# Fitting a nanobody to a greasy patch with charged edges

How do you cover exposed aromatic and aliphatic side chains while satisfying the charged and polar groups beside them? That is the problem posed by a largely helical site on the NIF system FeS cluster assembly NifU N-terminal domain-containing protein from Mycoplasmopsis gallinacea. Our binder is a 122-residue nanobody. All structures and binding outcomes here are computed, and none is measured.

Target sequence: MHFNPNDAREIIMSNYKKAKEHKNVFHFVSETCSDDIFLYAKFENDVLVDYDYTAKGCSVFLSATEIFLNLVKNKTRNQIKELYALFDQFINQENLTEEQVKSLGDLWVFFNVKTHLNRVACALLTPKNLEKL

Starting nanobody: QVQLVESGGGLVQPGGSLRLSCAASGFTISDYVMGWYRQAPGKQRELVARFFRNGFTTYADSVKGRFTISGDNAKNTVYLQMNSLKPEDTAVYYCNANSGLAGDSGEVEDYWGQGTQVTVSS

Numbering is sequential along each chain rather than antibody-specific, and residues are the binder's unless assigned to the target.

Initially, Val33 in CDR1, Arg50 and Phe52 in CDR2, and Asn98 in CDR3 gather around target Trp108. Further along CDR3, Leu101 rests against target Val60 and Phe110, while framework Asp61 and Lys64 form salt bridges. Each trial makes swaps in the incumbent, the best design so far.

## CDR3 and its partner loops

Q: What does p.Ser99Gly/p.Gly106Ala do to CDR3?

A: Predicted affinity is lower, so the starting design stays. Gly99 gains a backbone hydrogen bond to target Asn112, but position 106 loses its own to target Ser59. The loop may need glycine's flexibility at 106, though neither swap is tested alone.

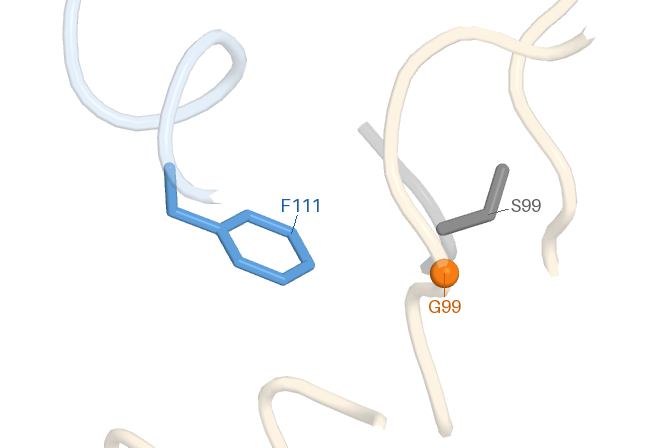
The p.Ser99Gly swap beside target Phe111, with old side chains gray, new ones orange and target residues blue. Each close-up shows one of several predicted models, with close polar atoms joined by dashes; the text counts only contacts that most of the models share.

Q: How does p.Asp31Thr/p.Thr57Ile/p.Asn98Asp/p.Leu101Ile fare?

A: The predicted effect is strongly negative, and no reliable pose emerges. Asp31 and Thr57 only graze the target in the incumbent, whereas Asn98 lies against target Trp108. Burying a carboxylate there could be costly, but any of the swaps may contribute.

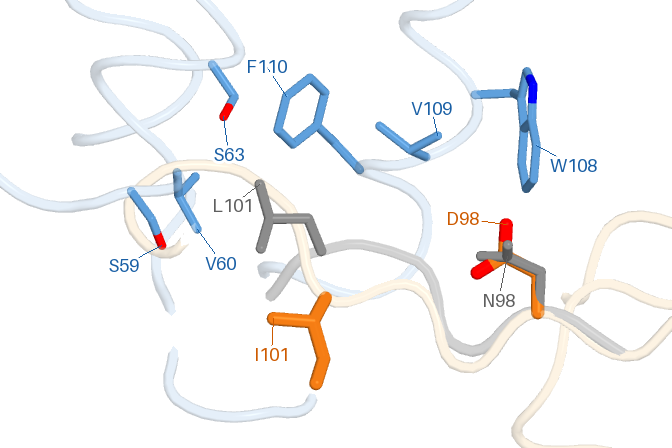
The p.Leu101Ile/p.Asn98Asp swaps laid onto the earlier pose, with target Val60, Trp108 and Phe110.

Q: What comes of p.Tyr59Arg/p.Leu101Ile?

A: The modelled interface improves, and this becomes the incumbent. Arg59 keeps the backbone hydrogen bonds to target Glu98 and Lys102 and adds a salt bridge to that glutamate. Ile101 retains leucine's contacts and also packs against target Val109, although Gly103 loses its bond to target Ser59. Charge pairing, snugger packing or both could explain the gain.

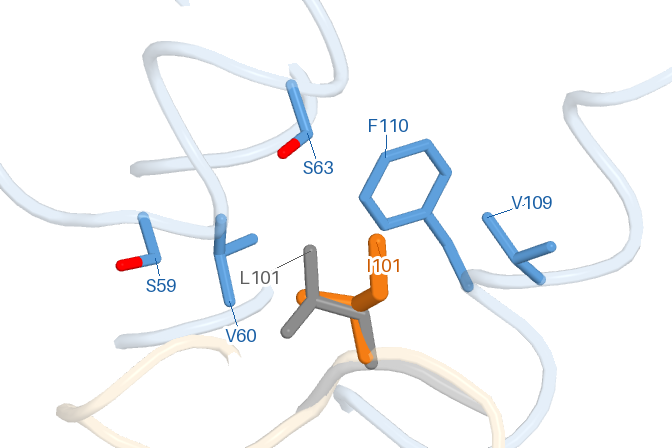
Position 101 with p.Leu101Ile, among target Val60, Val109 and Phe110.

## Around the target's aromatic residues

Q: Where does p.Phe52Thr/p.Asn98Val lead?

A: Predicted affinity is much lower. Val98 still meets target Trp108, but Thr52 gives up the ring's packing against target Phe90, Val101, Trp108 and Phe111. Nearby Arg53 and Thr58 lose contacts too. Threonine is probably too small and polar to fill this space.

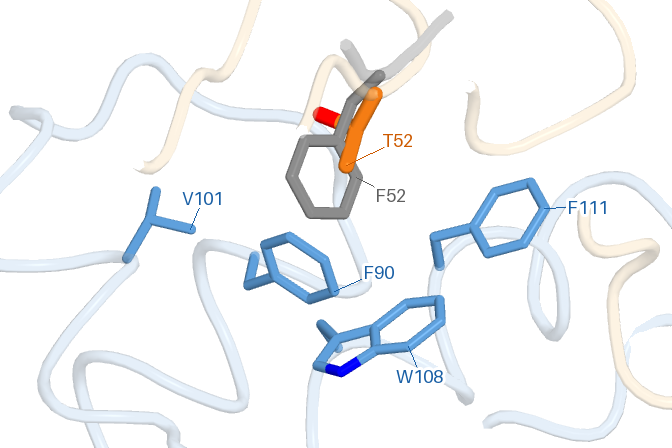
A view of p.Phe52Thr with target Phe90, Val101, Trp108 and Phe111.

Q: And p.Phe52Gly/p.Phe56Asp/p.Ser99Pro/p.Ile101Phe?

A: The modelled interface deteriorates sharply. The nanobody adopts another pose, with Phe101 merely brushing target Asn129 and Lys132. The hydrophobic contacts of positions 52, 56 and 101 all vanish, which plausibly leaves too little to hold the original site.

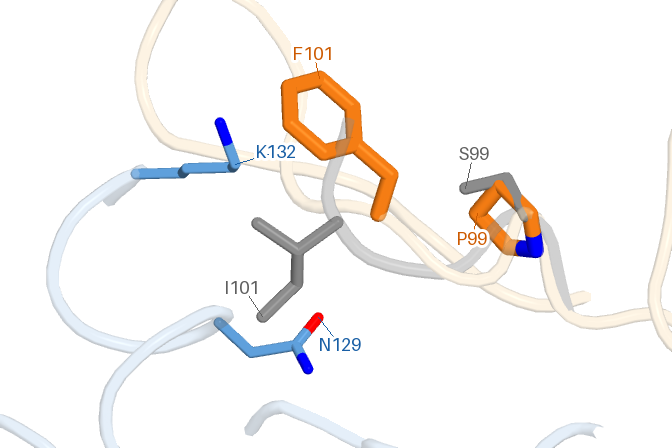
The p.Ile101Phe/p.Ser99Pro swaps with target Asn129 and Lys132, the old binder overlaid on the variant's pose.

Q: What is the effect of p.Tyr32Asn/p.Ser99Tyr?

A: The pair is predicted to be very harmful. Both original residues only skim target Phe111, yet the pose changes, leaving Asn32 near target His22 and Tyr99 without a stable partner. Such faint original contacts do not explain the loss, though tyrosine may be too bulky at 99.

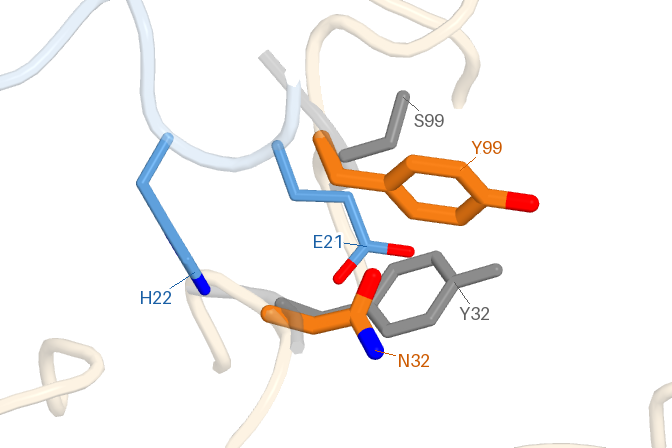
The p.Tyr32Asn/p.Ser99Tyr swaps with target Glu21 and His22, the old binder overlaid on the variant's pose.

## The middle of CDR3

Q: How does the site respond to p.Phe52Ile/p.Ser99Trp/p.Gly100Tyr/p.Ser105Tyr?

A: Predicted affinity is far lower, with no dependable placement. Small CDR3 residues at the target surface become large aromatics just as position 52 loses its ring. Crowding and lost packing are both plausible causes.

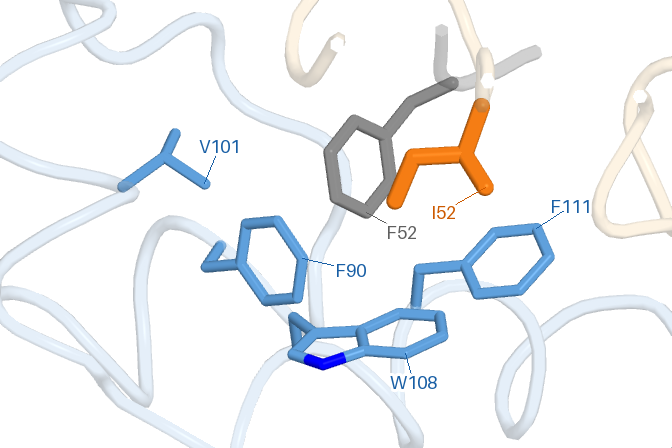
A view of p.Phe52Ile with target Phe90, Val101, Trp108 and Phe111.

Q: What about p.Gly100Ser/p.Ile101Gly?

A: The predicted effect is heavily negative, and the pose is uncertain. Glycine removes the side chain that sits against target Val60, Val109 and Phe110, probably unmooring the loop. Ser100 may also restrict its backbone.

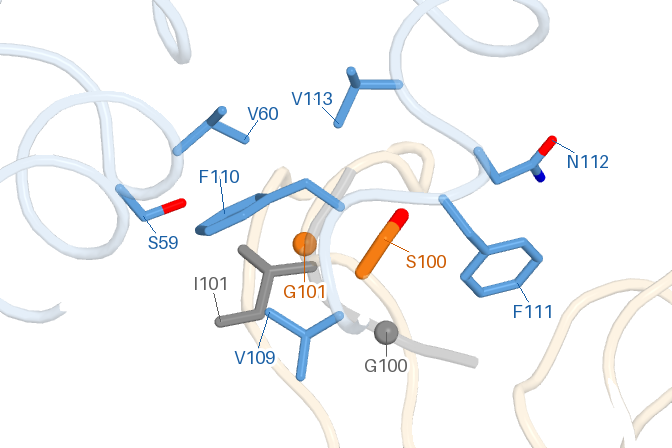
The p.Ile101Gly/p.Gly100Ser swaps near target Val60, Val109, Phe110 and Asn112.

Q: What follows from p.Val33Leu/p.Arg59Tyr/p.Ile101Pro/p.Asp104Gly?

A: This set is predicted to be very harmful and yields no trustworthy pose. It removes the charges that pair with target Glu98 and Arg119 and enlarges a residue beside target Trp108. Proline also lacks an amide hydrogen, which could disrupt the backbone pairing with target Val109.

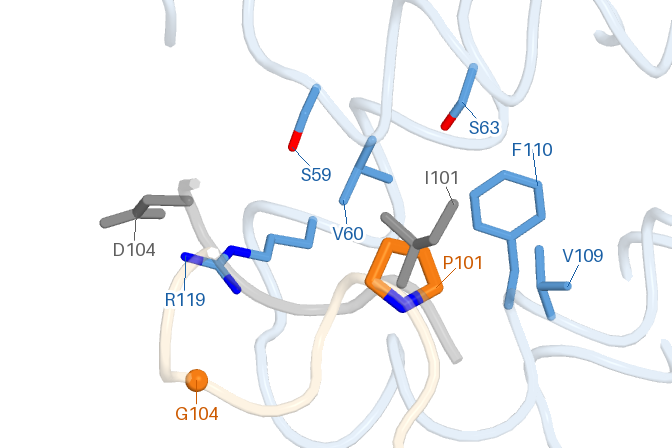
The p.Ile101Pro/p.Asp104Gly swaps near target Val60, Val109, Phe110 and Arg119.

## CDR2 and the rim of the patch

Q: How does p.Tyr32Phe/p.Thr58Tyr compare with the incumbent?

A: The modelled interface deteriorates. Position 32 still just grazes target Phe111. Thr58 fits against target Glu98, Val101 and Lys102, but Tyr58 keeps only the lysine, to which Arg59 loses its backbone bond. The ring seems too large here, and a restored bond from Gly103 to target Ser59 does not compensate.

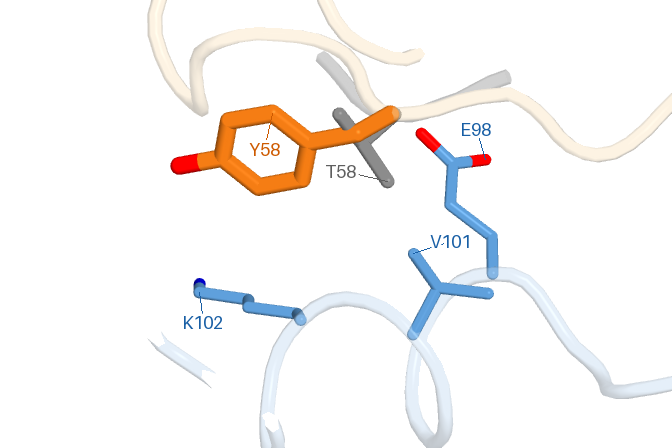
Position 58 with p.Thr58Tyr, beside target Glu98, Val101 and Lys102.

Q: What happens with p.Asp31Ile/p.Arg53Gln/p.Phe56Leu/p.Asp104Trp?

A: Predicted affinity is about the same, and the incumbent stays. Gln53 trades a hydrogen bond to target Asn112 for packing against target Phe111. Leu56 keeps only target Leu96, and Trp104 forfeits the salt bridge to target Arg119. Either these losses matter little, or gains such as Ser99's new backbone bond to target Asn112 offset them.

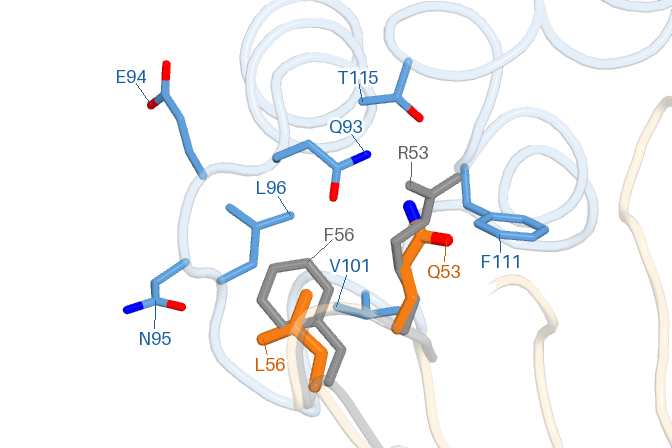
The p.Phe56Leu/p.Arg53Gln swaps with target Asn95, Leu96, Val101 and Phe111.

Q: And with p.Arg53Thr/p.Phe56Ile/p.Gly103Asp/p.Glu109Tyr?

A: Predicted affinity is higher, and all these swaps enter the incumbent. Thr53 leaves target Asn112 to lean on target Phe111, while Ile56 holds target Leu96 and Val101. Compact branched side chains may suit these nonpolar neighbours. Asp103 makes only glancing contact and Tyr109 nothing lasting, so any contribution from them is probably indirect.

CDR3 also resettles. Ser99 and Ile101 gain backbone bonds to target Asn112, and Ile101 reaches target Leu117 while losing its backbone pairing with target Val109. No single swap can claim the gain.

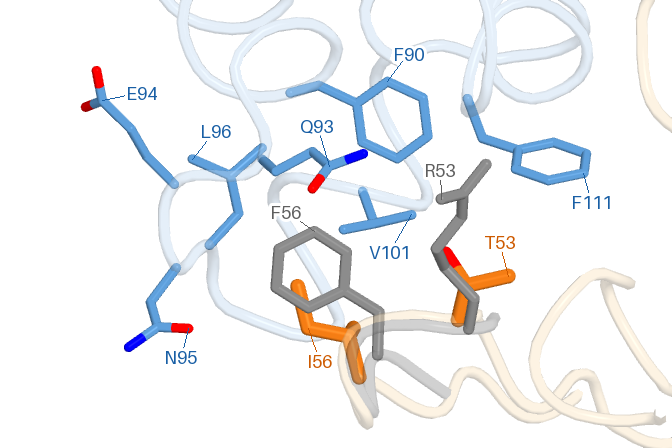
The p.Phe56Ile/p.Arg53Thr swaps with target Phe90, Leu96, Val101 and Phe111.

Q: Where does p.Ile56Thr/p.Thr58Ser/p.Gly100Arg/p.Gly106Asp take the design?

A: The predicted effect is strongly negative, with no settled pose. Both CDR2 swaps strip nonpolar surface from beside target Val101, while two CDR3 glycines acquire charged side chains. Weaker packing and a strained loop could each contribute.

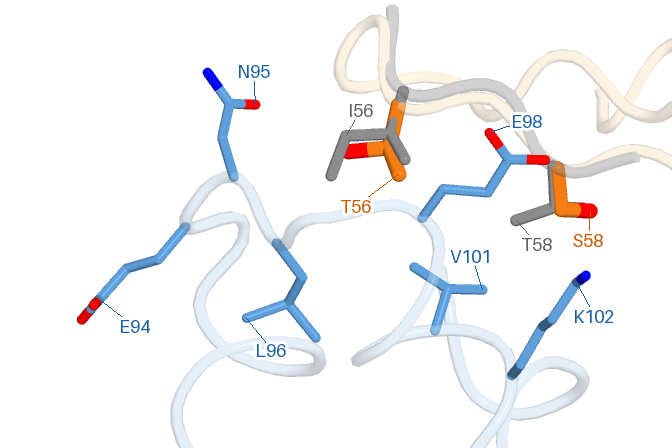
The p.Ile56Thr/p.Thr58Ser swaps near target Leu96, Glu98, Val101 and Lys102.

Q: What does p.Tyr32Ile/p.Ile56Asp do?

A: The modelled interface deteriorates badly. The pose shifts, Ile32 ends up brushing target Asn118, and Asp56 finds no steady partner. A carboxylate is likely a poor match for target Leu96 and Val101, although losing the ring at 32 may matter too.

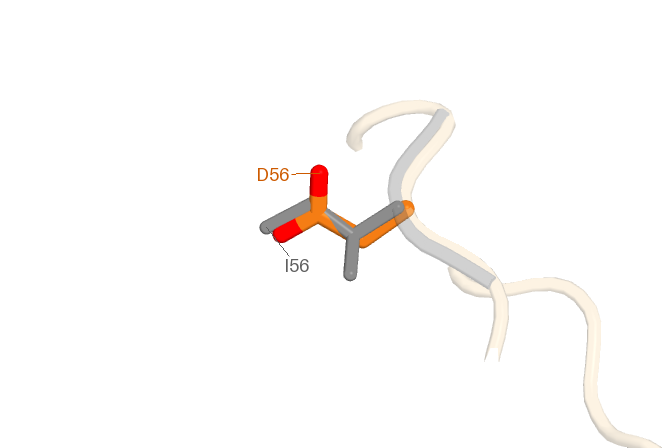
A view of p.Ile56Asp, the old binder overlaid on the variant's pose.

## Polar contacts along CDR3

Q: How does p.Asp103Asn/p.Asp104Asn fare?

A: The pair is predicted to be harmless but offers no clear gain, so it is not kept. Position 103 remains peripheral, and Asn104 replaces the salt bridge to target Arg119 with a backbone hydrogen bond. Negative charge appears optional here.

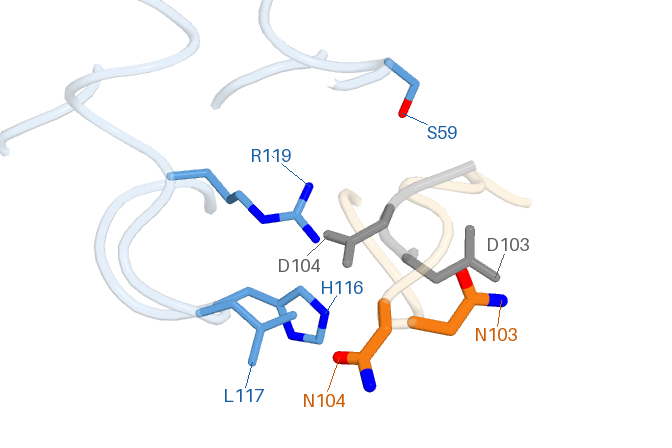
The p.Asp104Asn/p.Asp103Asn swaps with target Ser59, His116, Leu117 and Arg119.

Q: What comes of p.Val33Ser/p.Thr58Val/p.Gly100Ser/p.Asp103Asn?

A: Predicted affinity is much lower. Val58 preserves threonine's contacts, but Ser33 no longer packs against target Trp108. Ser100 bonds to the backbone of target Val109 and Asn112, while Ser99 and Ile101 lose their bonds to that asparagine. The new contacts apparently fail to repay the lost ones.

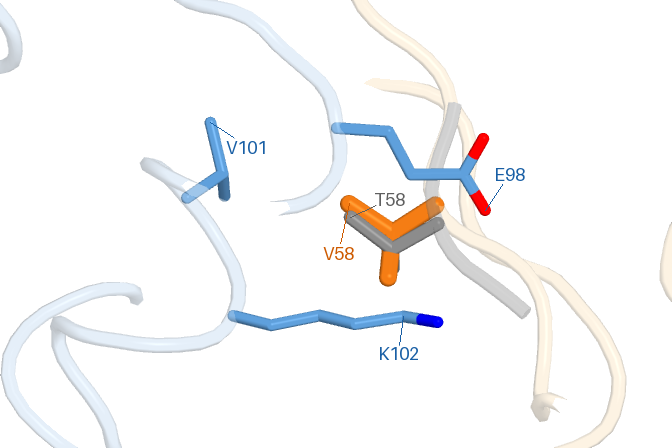
Position 58 with p.Thr58Val, beside target Glu98, Val101 and Lys102.

Q: What is the effect of p.Asn98Asp/p.Ala102Gly?

A: These swaps are predicted to be very harmful, and the nanobody cannot be placed reliably. Asp98 again brings charge to a position facing target Trp108, where neutral asparagine and valine both pack. Glycine could also loosen the backbone that bonds to target His116, so the cause remains open.

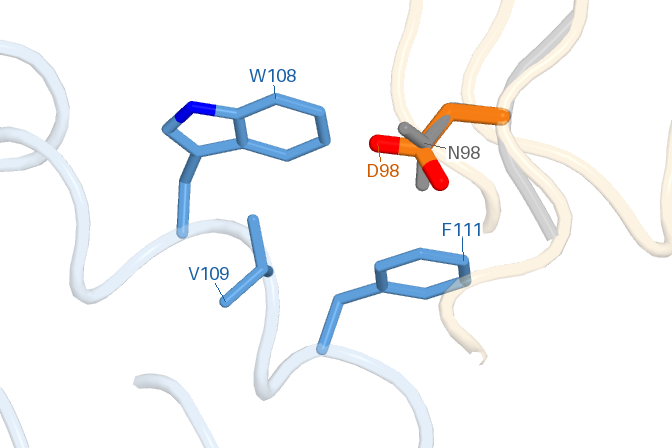
The p.Asn98Asp swap laid onto the earlier pose, with target Trp108, Val109 and Phe111.

## The whole interface

The best design carries p.Arg53Thr/p.Phe56Ile/p.Tyr59Arg/p.Leu101Ile/p.Gly103Asp/p.Glu109Tyr. Its predicted affinity is far higher than the starting nanobody's, and its interface is modelled with moderate confidence.

Final nanobody: QVQLVESGGGLVQPGGSLRLSCAASGFTISDYVMGWYRQAPGKQRELVARFFTNGITTRADSVKGRFTISGDNAKNTVYLQMNSLKPEDTAVYYCNANSGIADDSGEVYDYWGQGTQVTVSS

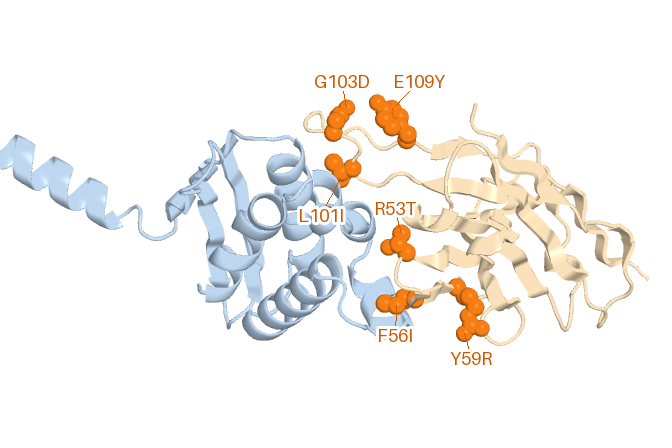
The final complex, with the target pale blue, the binder pale orange and side chains that differ from the start as orange spheres.

The predictions favor a hydrophobic centre: an aromatic Phe52 against target Phe90, Val101 and Trp108, supported by nonpolar Val33, neutral Asn98 and the unchanged Arg50. Around it they favor compact branched side chains, namely threonine at 53 and 58 and isoleucine at 56 and 101. At the edge, Arg59, Asp61 and Lys64 pair with target Glu98, Lys102 and Glu99 respectively, while the charges at 103 and 104 look dispensable.

Because the swaps come in groups, rules for single positions are inferences. The predictions nevertheless argue against shrinking 52, placing aspartate at 56 or 98, putting glycine or proline at 101, adding rings at 58 or 99, and replacing the glycines at 100 and 106.